# Mutating a minibinder against a bacterial L,D-transpeptidase domain

The target was a bacterial L,D-TPase catalytic domain-containing protein.

Target sequence: MLGALLGLFVASAAHASGTTHADKVVVIKGENLLLLLHNGKILKSYKVAVGRNPGRRVRRGDNRTPEGNYVIDRRNPRSGFYKALHISYPNASDIRMAKKLGVSPGGEVLIHGLPEGFEDLGASHADFNWTRGCIAVSNEEMDEIWDLVADGTPVRILP

Starting binder: MTEKERKRFIKEFEEAKEEALTEEFKEEIQGIIQLVKNGMGKKAAKKVLKIVKLKLFVDKMFQ

A model of the two together, with the target as the first chain:
């Protein structure tokens, strides 16, 4: 009478048997690294460019990458920066800090590729922190991240 | 790098400096111009120029 519970793992089994997906993203700003983790082990490692200004983002326009705990909450397959995953900035801590300072925390913190005309930089794009707070990879690396990271995946951004 | 190429890069960086929106960025580009004058290699100059143009692109996109 209750033999219909096996279908719940079909997507999980396909995930485990074909391609190992990330269950966490870790960004280490001081090392210019983005790590894809699965069960606490490094699945992939990428050199990234982050915001031009050091330190934790506190307001719109400060050219800083946020720090803290977030999730990937949506995505854009046709970004001006190739493809983009949206990070759930601002979180509650960011909002509290922005209110204390009387400023807008801003939004639109992304993991994204390179714009048209700049693809030939490849991995060398990350020799400089050139973003206004987003986290940038090459377009080839963005394709991998796009395929390996689902919406809802936690993101930890560290100094 | 030939002297003709060096002059061409300096011209490109001077144009980028004029476009830069902040004095901080203008000073950064001026420092790069000095490195080009002082013997920066061709491959390095091409890469750095492309990064400077990427920063200009980003600044215009998010104004």
């Amino acid at each position: 009478m209750l033999g219909a519970l096996l279908g719940l793992f079909v997507a999980s089994a396909a995930h485990a048997s074909g391609t190992t997906h990330a269950d966490k993203v870790v960004v280490i700003k001081g090392e210019n690294l983005l790590l894809l983790l699965h069960n606490g082990k490094i699945l992939k490692s990428y050199k990234v460019a982050v915001g031009r200004n050091p330190g934790r983002r506190v307001r719109r326009g400060d050219n800083r990458t946020p720090e803290g705990n977030y999730v990937i909450d949506r995505r854009n397959p046709r970004s001006g920066f190739y493809k983009a995953l949206h990070i759930s900035y601002p979180n509650a801590s960011d909002i509290r800090m922005a209110k204390k300072l009387g400023v807008s925390p801003g939004g639109e913190v992304l993991i994204h590729g390179l714009p048209e005309g700049f693809e030939d930089l490849g991995a060398s794009h990350a020799d400089f922190n050139w973003t206004r707070g987003c986290i940038a990879v090459s377009n080839e690396e963005m394709d991998e991240i796009w395929d390996l990271v689902a919406d809802g995946t936690p993101v930890r951004i560290l100094p | 790098m030939t002297e003709k190429e060096r002059k061409r890069f300096i011209k490109e960086f001077e144009e980028a400096k004029e476009e830069a929106l902040t004095e901080e960025f203008k000073e950064e580009i001026q420092g790069i111009i000095q490195l080009v004058k002082n013997g920066m290699g061709k491959k390095a100059a091409k890469k750095v120029l492309k990064i400077v143009k990427l920063k200009l692109f980003v600044d215009k996109m998010f104004q």

Every structure and binding outcome here was a computed prediction, with no laboratory measurement behind it.

## The helix 3 face around binder positions 50 to 54

The first mutant combined K53L and L54I, and its affinity was estimated to be far lower than that of the starting binder, which remained the template for further mutations. In the template, the binder's Leu54 lay against the target's Pro115, Phe118 and Trp130, while Lys53 only grazed Phe118. The mutant could not be placed reliably on the target. Isoleucine is as hydrophobic as leucine but branches closer to the backbone, so it may have fitted poorly, though K53L could have shared the blame.

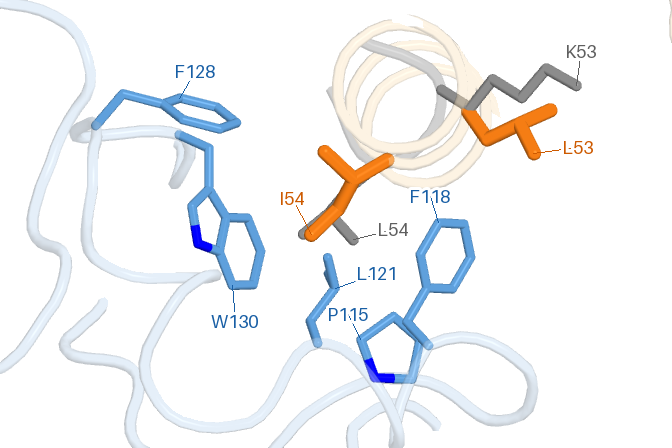
Binder mutations L54I and K53L near the target's Pro115, Phe118 and Trp130, with old side chains in gray, new ones in orange and target residues in blue. Throughout, dashed lines are the polar contacts of just the one model drawn; the text goes by what most predictions agree on, which may be fewer bonds.

As a result of L54H alone, much of the predicted affinity was lost. No dependable binding arrangement emerged, and the template was kept. Histidine put a flat, polar ring where leucine had touched the target's proline and aromatic side chains. This suggested that the site needed a nonpolar side chain, a particular shape, or both.

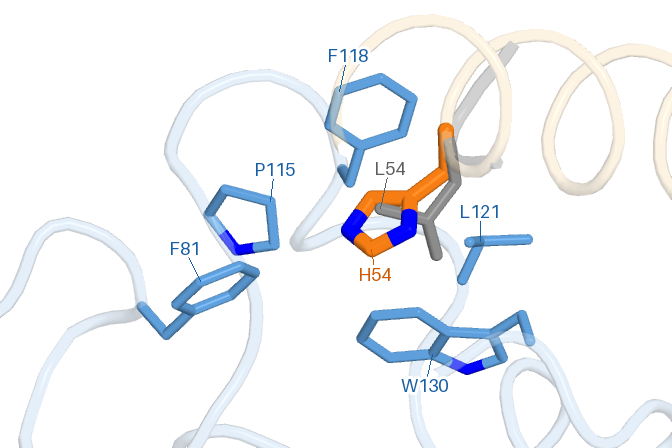
L54H, laid onto the template's pose, among the target's Phe81, Pro115, Phe118, Leu121 and Trp130.

The computed verdict on K50V with K53M was sharply reduced binding, and both were dropped. The binder's Lys50 had rested its carbon chain along the target's Phe118 and Leu121, while forming a salt bridge with Asp120 and a hydrogen bond to the backbone of Gly117. Valine's short, nonpolar side chain can make neither bond. That was a plausible reason why the mutant's placement was uncertain, although the effect of methionine at 53 could not be separated out.

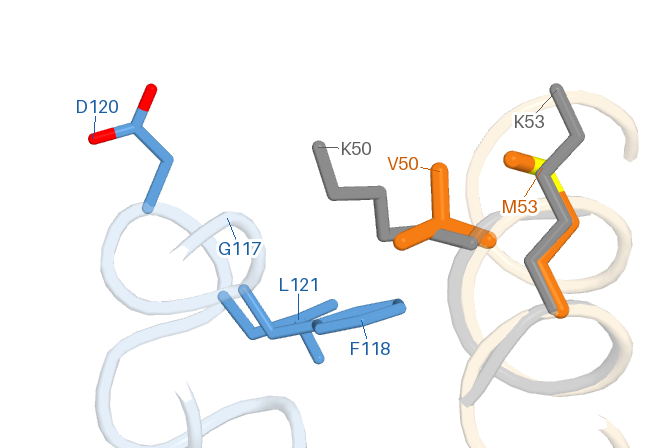
K50V and K53M beside the target's Gly117, Phe118, Asp120 and Leu121.

Following L54E, the modelled complex showed severely impaired binding. The template again stood, as the mutant had no trustworthy position on the target. A glutamate in place of the binder's Leu54 would have to shed water from its charged end to sit against the target's Pro115, Phe118 and Trp130, probably with little in return.

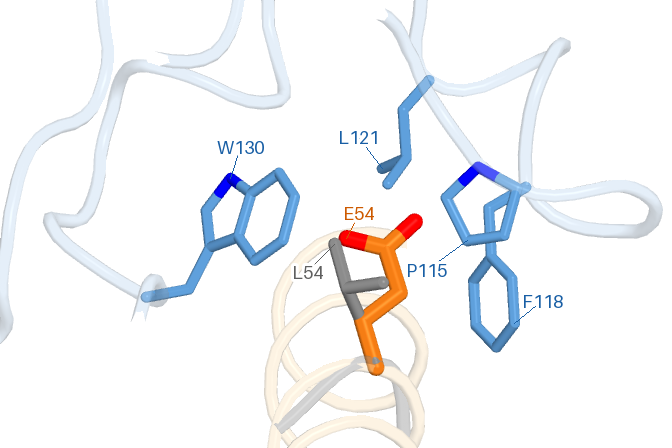
L54E, superposed on the template's pose, with the target's Pro115, Phe118, Leu121 and Trp130.

For L54Y with M61L, the model expected binding to fall steeply. Neither was retained, and the mutant's contacts were too uncertain to read. Tyrosine added a bulky ring and a hydroxyl at the binder's position 54, while leucine replaced the flexible Met61 that had touched the target's Phe81. Crowding at 54 was a reasonable guess, but the pair did not isolate it.

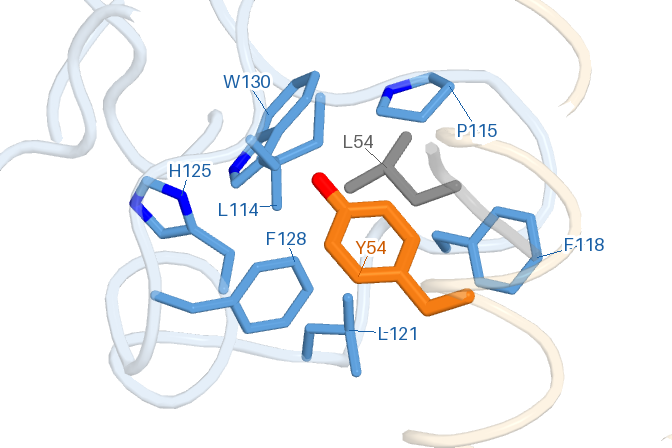
L54Y with the target's Leu114, Pro115, Phe118, Leu121, His125, Phe128 and Trp130.

The K53G mutant's predicted grip was much looser than the template's, so the lysine stayed. The binder's residue 53 only brushed the target's Phe118 both before and after, and the contacts did not explain the loss. Glycine makes a backbone more flexible and tends to destabilize helices, so it may have weakened the stretch of helix 3 that presented Lys50 and Leu54.

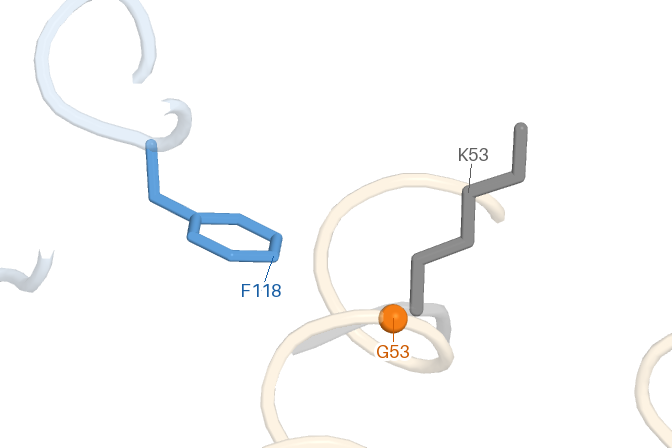
K53G next to the target's Phe118.

## Binder position 57 and helix 2

The affinity of the mutant carrying L35E and F57H was estimated to be higher than the template's, and it became the new template. The binder's His57 lay against the target's Pro115 and Phe118 just as Phe57 had, and Met61 gained a contact with the target's Gly80. Position 35, in helix 2, made no lasting contact as either leucine or glutamate. A smaller, more polar ring at 57 may have let the end of helix 3 settle closer, but the credit could not be divided between the mutations.

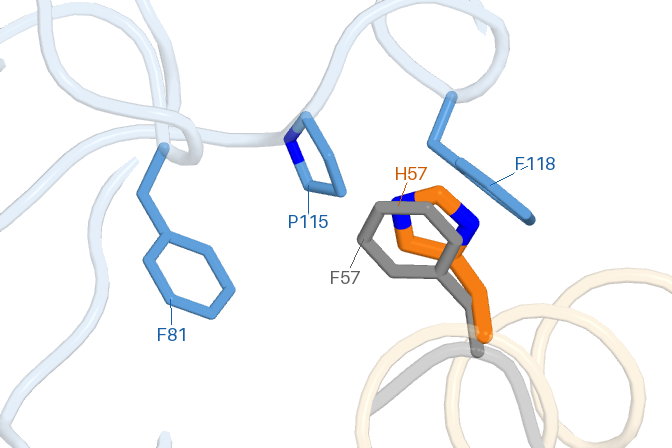
F57H with the target's Phe81, Pro115 and Phe118.

## The binder positions around the target's Phe128

As a result of V48I and I51L together, predicted affinity was lost, and the template was unchanged. The binder's Val48 had touched the target's Phe128, but Ile48 had no persistent partner. Leu51 kept Ile51's contacts with the target's Leu121, His125 and Phe128 while losing Trp130.

Other contacts rearranged too. The binder's Phe25 and Lys55 reached the target's Phe128, and Glu28 formed a salt bridge with the target's Arg52. That arginine lost its salt bridge to Asp59 and its hydrogen bond to the Lys55 backbone, and Lys53 came away from the target's Phe118. Even these conservative swaps seemed enough to alter how the helix sat.

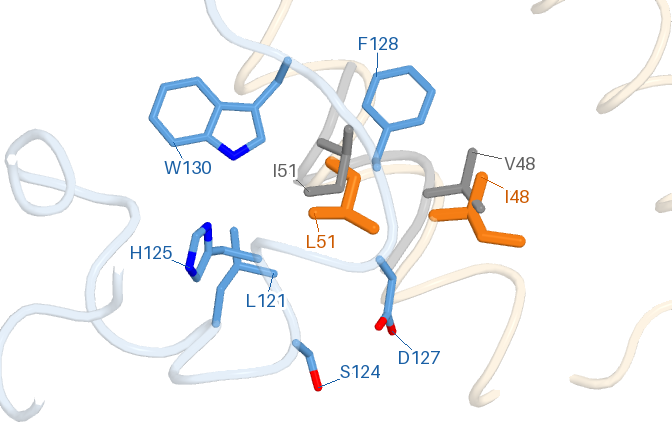
I51L and V48I with the target's Leu121, Ser124, His125, Asp127, Phe128 and Trp130.

The predicted verdict on V48Y with L54F was greatly reduced binding, and neither was carried forward. The binder's Phe54 kept leucine's partners and extended to the target's Leu121, His125 and Phe128, and Lys55 also met Phe128. However, the binder's Ile51 lost Leu121 and His125, Lys53 lost Phe118, and Tyr48 did not maintain valine's contact with Phe128. The larger ring at 54 appeared to take space from Ile51, so its wider reach may have added little, though V48Y could also have done harm.

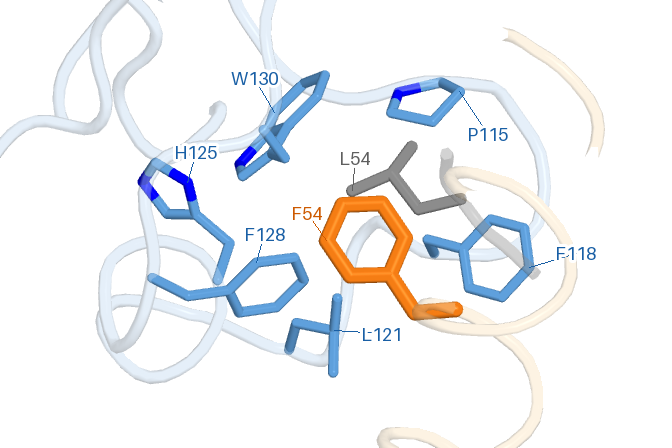
L54F among the target's Pro115, Phe118, Leu121, His125, Phe128 and Trp130.

Following K47L, the complex showed improved binding in the prediction, and this mutant became the template. The binder's Lys47 had formed a salt bridge with the target's Asp127, whereas Leu47 leaned against the neighbouring Phe128. As the only mutation, it could take the credit. An exposed salt bridge often contributes little because water competes for both charges, so covering more of the aromatic ring was probably the better use of this position.

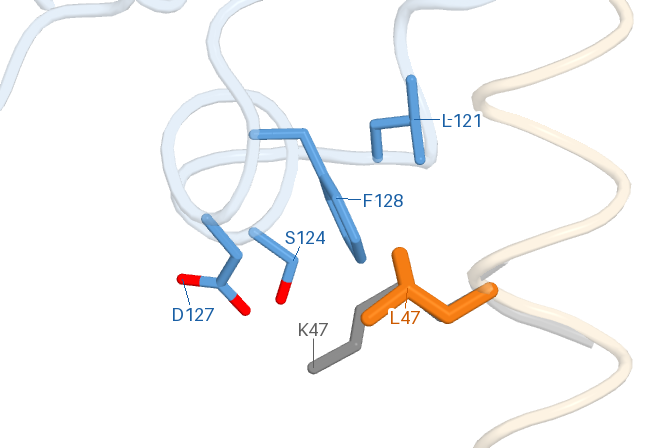
K47L with the target's Leu121, Ser124, Asp127 and Phe128.

For I51Y with L54F, the model expected a large fall in binding, and the template was retained. The binder shifted on the target. Tyr51 touched the target's Asp127 and Phe128, giving up Ile51's contacts with Leu121, His125 and Trp130, while Phe54 again spread to Leu121, His125 and Phe128.

The binder's Leu47 and Val48 both left Phe128, and Lys50 lost its salt bridge to the target's Asp120. New contacts from Lys55 and Val58 to Phe128, and from Met61 to Trp130, evidently did not compensate. Aromatic rings on adjacent helical turns were probably too bulky for the original seating.

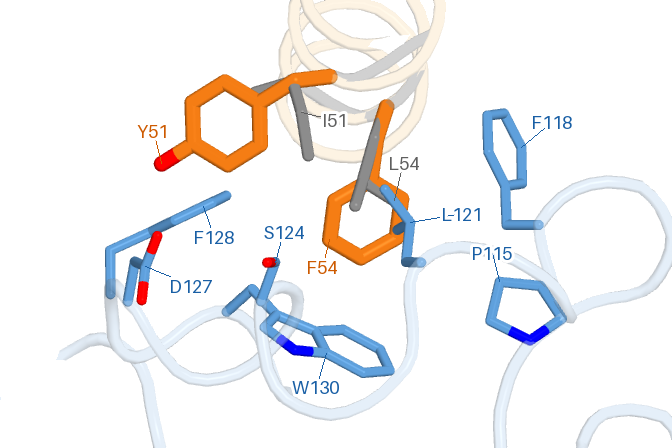
L54F and I51Y, with the old binder laid onto the new pose, near the target's Pro115, Phe118, Leu121, Asp127, Phe128 and Trp130.

## The flanks of helix 3

With K50I and H57F, the modelled grip was far looser than before, and both were discarded. The binder's Ile50 still lay against the target's Phe118 and Leu121, but the bonds to Gly117 and Asp120 were gone. Restoring phenylalanine at 57 left the contacts with the target's Pro115 and Phe118 as they were. The contacts therefore pointed to the missing lysine amine, in keeping with the K50V mutant, although undoing F57H may have added to the loss.

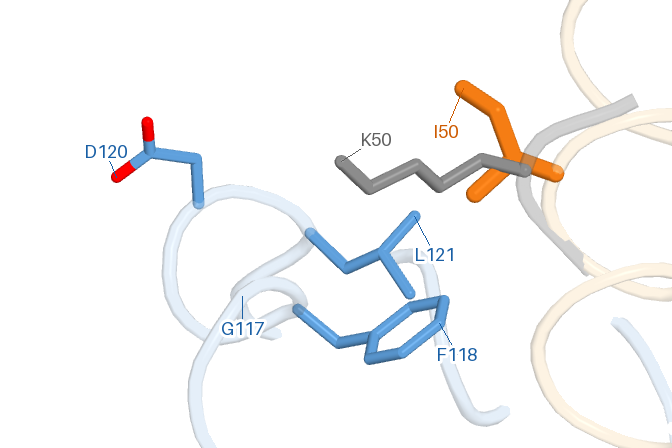
K50I beside the target's Gly117, Phe118, Asp120 and Leu121.

The affinity of the L47M and V48T mutant was estimated to be lower than that of the template, which was kept. The binder's Met47 held on to the target's Phe128 and also reached Leu121 and Ser124. Thr48, similar to valine in shape but with a hydroxyl replacing a methyl, no longer stayed against Phe128. The lost nonpolar contact may have outweighed methionine's extra reach, but neither mutation was tried alone.

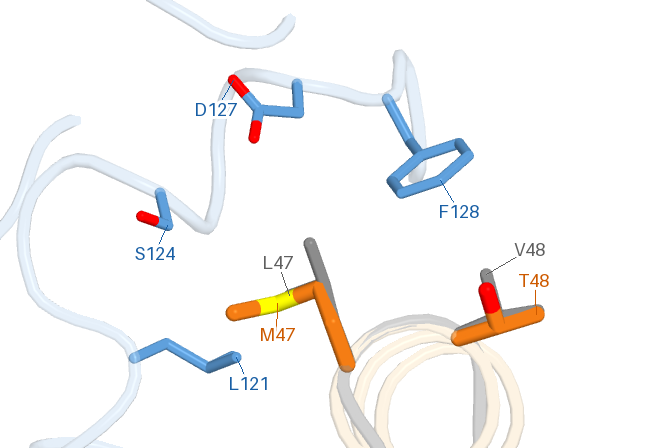
L47M and V48T with the target's Leu121, Ser124, Asp127 and Phe128.

As a result of K50N and L54Y, a great deal of predicted affinity was lost. The mutant found no convincing placement and was set aside. Asparagine at the binder's position 50 can form hydrogen bonds, but it lacks the length and charge with which lysine engaged the target's Asp120. Tyrosine at 54 again put a large ring in leucine's place, and either mutation might have been sufficient.

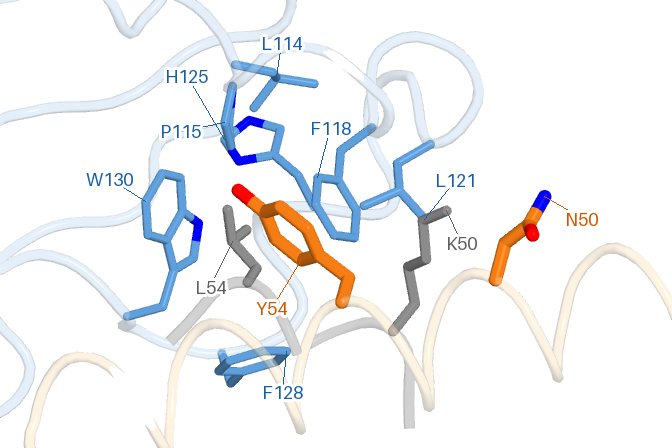
L54Y and K50N with the target's Leu114, Pro115, Phe118, Leu121, His125, Phe128 and Trp130.

## The binder's outer surface and the face toward the target's Trp130

The computed verdict on K37E was essentially unchanged binding, so the template kept its lysine. The binder's position 37, in helix 2, had no regular contact with the target in either form. Reversing a charge away from the interface apparently mattered little here.

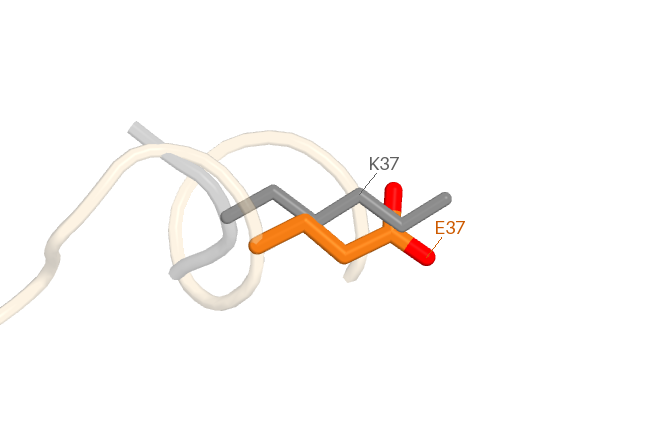
K37E, with no target residue near enough to be drawn.

Following L54W and K55W, the complex was predicted to show badly impaired binding. It had no well-defined arrangement, and the template stood. The binder's Lys55 had lain along the target's Arg52 and Trp130, with its backbone hydrogen-bonded to Arg52, and Leu54 had also touched Trp130. Side-by-side tryptophans probably demanded more room than this surface offered.

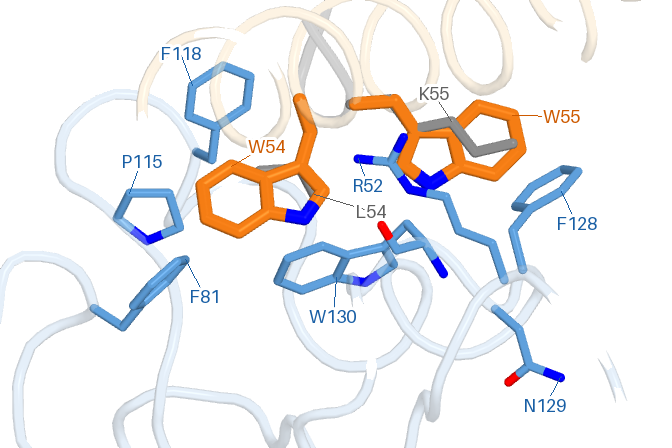
L54W and K55W, laid onto the template's pose, near the target's Arg52, Phe81, Pro115, Phe118, Phe128 and Trp130.

For F25L with G41L, the model expected binding to rise, and the pair entered the template. Neither the binder's position 25, in helix 2, nor position 41, in the loop after it, held a contact with the target before or after. Instead, the binder's Lys43 gained a salt bridge with the target's Asp127 and a contact with Phe128, giving Asp127 a charged partner again while Leu47 stayed in place. The effect seemed indirect, perhaps through a stiffer loop or altered packing between the helices, and could not be assigned to either mutation.

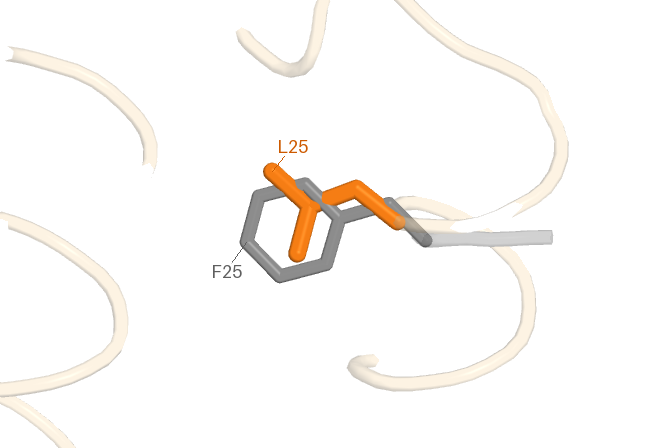
F25L, with no target residue close enough to appear.

The V58L mutant's predicted grip was much looser than before, and valine was kept. The binder's Leu58 touched the same target residues as Val58: Phe81, Trp130 and Arg132. Elsewhere, though, the binder's Lys43 lost Asp127 and Phe128, and Met61 lost Gly80. A single added carbon and a different branch point may have nudged the helix enough to disturb both ends of the interface.

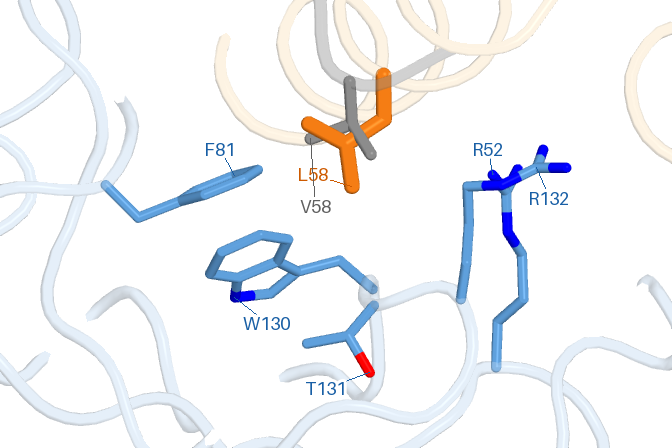
V58L with the target's Arg52, Phe81, Trp130, Thr131 and Arg132.

## The resulting interface

The best design carried F25L, L35E, G41L, K47L and F57H. It was predicted to bind far better than the starting binder, and its interface was modelled with confidence.

Final binder: MTEKERKRFIKEFEEAKEEALTEELKEEIQGIIQEVKNGMLKKAAKLVLKIVKLKLHVDKMFQ

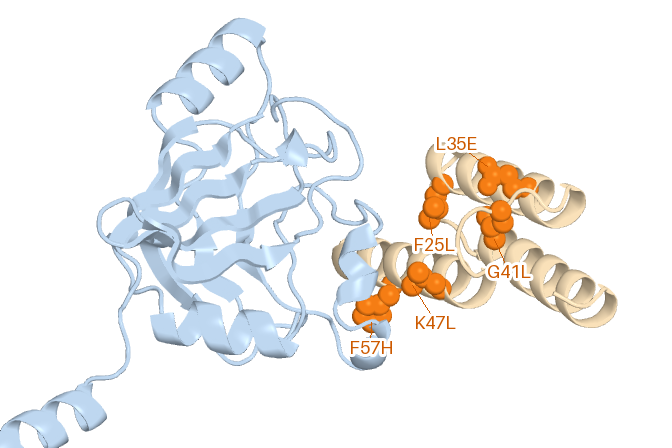
The whole final complex, with the target in pale blue, the binder in pale orange and the side chains that differ from the start as orange spheres.

The predictions favored a helix that laid modestly sized aliphatic side chains against the target's Phe118, Trp130 and Phe128. Leucine at binder position 54 beat histidine and glutamate directly, and every paired mutant that replaced it fared far worse. Valine was preferred to leucine at 58. Val48 and Ile51 also seemed worth keeping, though they were only changed in pairs. At 47, leucine against Phe128 was favored over lysine.

Around this core, the models favored a long, positive side chain at 50 to reach the target's Gly117 and Asp120, and histidine at 57 was at least compatible with Pro115 and Phe118. In the best design, the binder's Lys43 paired with the target's Asp127, Lys55 lay along Arg52 and Trp130, and Met61 and Phe62 covered Phe81. The binder's Asp59 bridged to the target's Arg52 and Arg132, but like Lys43 and Phe62 it was never mutated.

The predictions argued against polar or charged groups at 54, extra bulk at 51, 54 or 58, glycine at 53 within the helix, and removing the amine at 50. They favored a close fit that preserved contacts along the whole helix over a larger side chain that merely touched more of the target.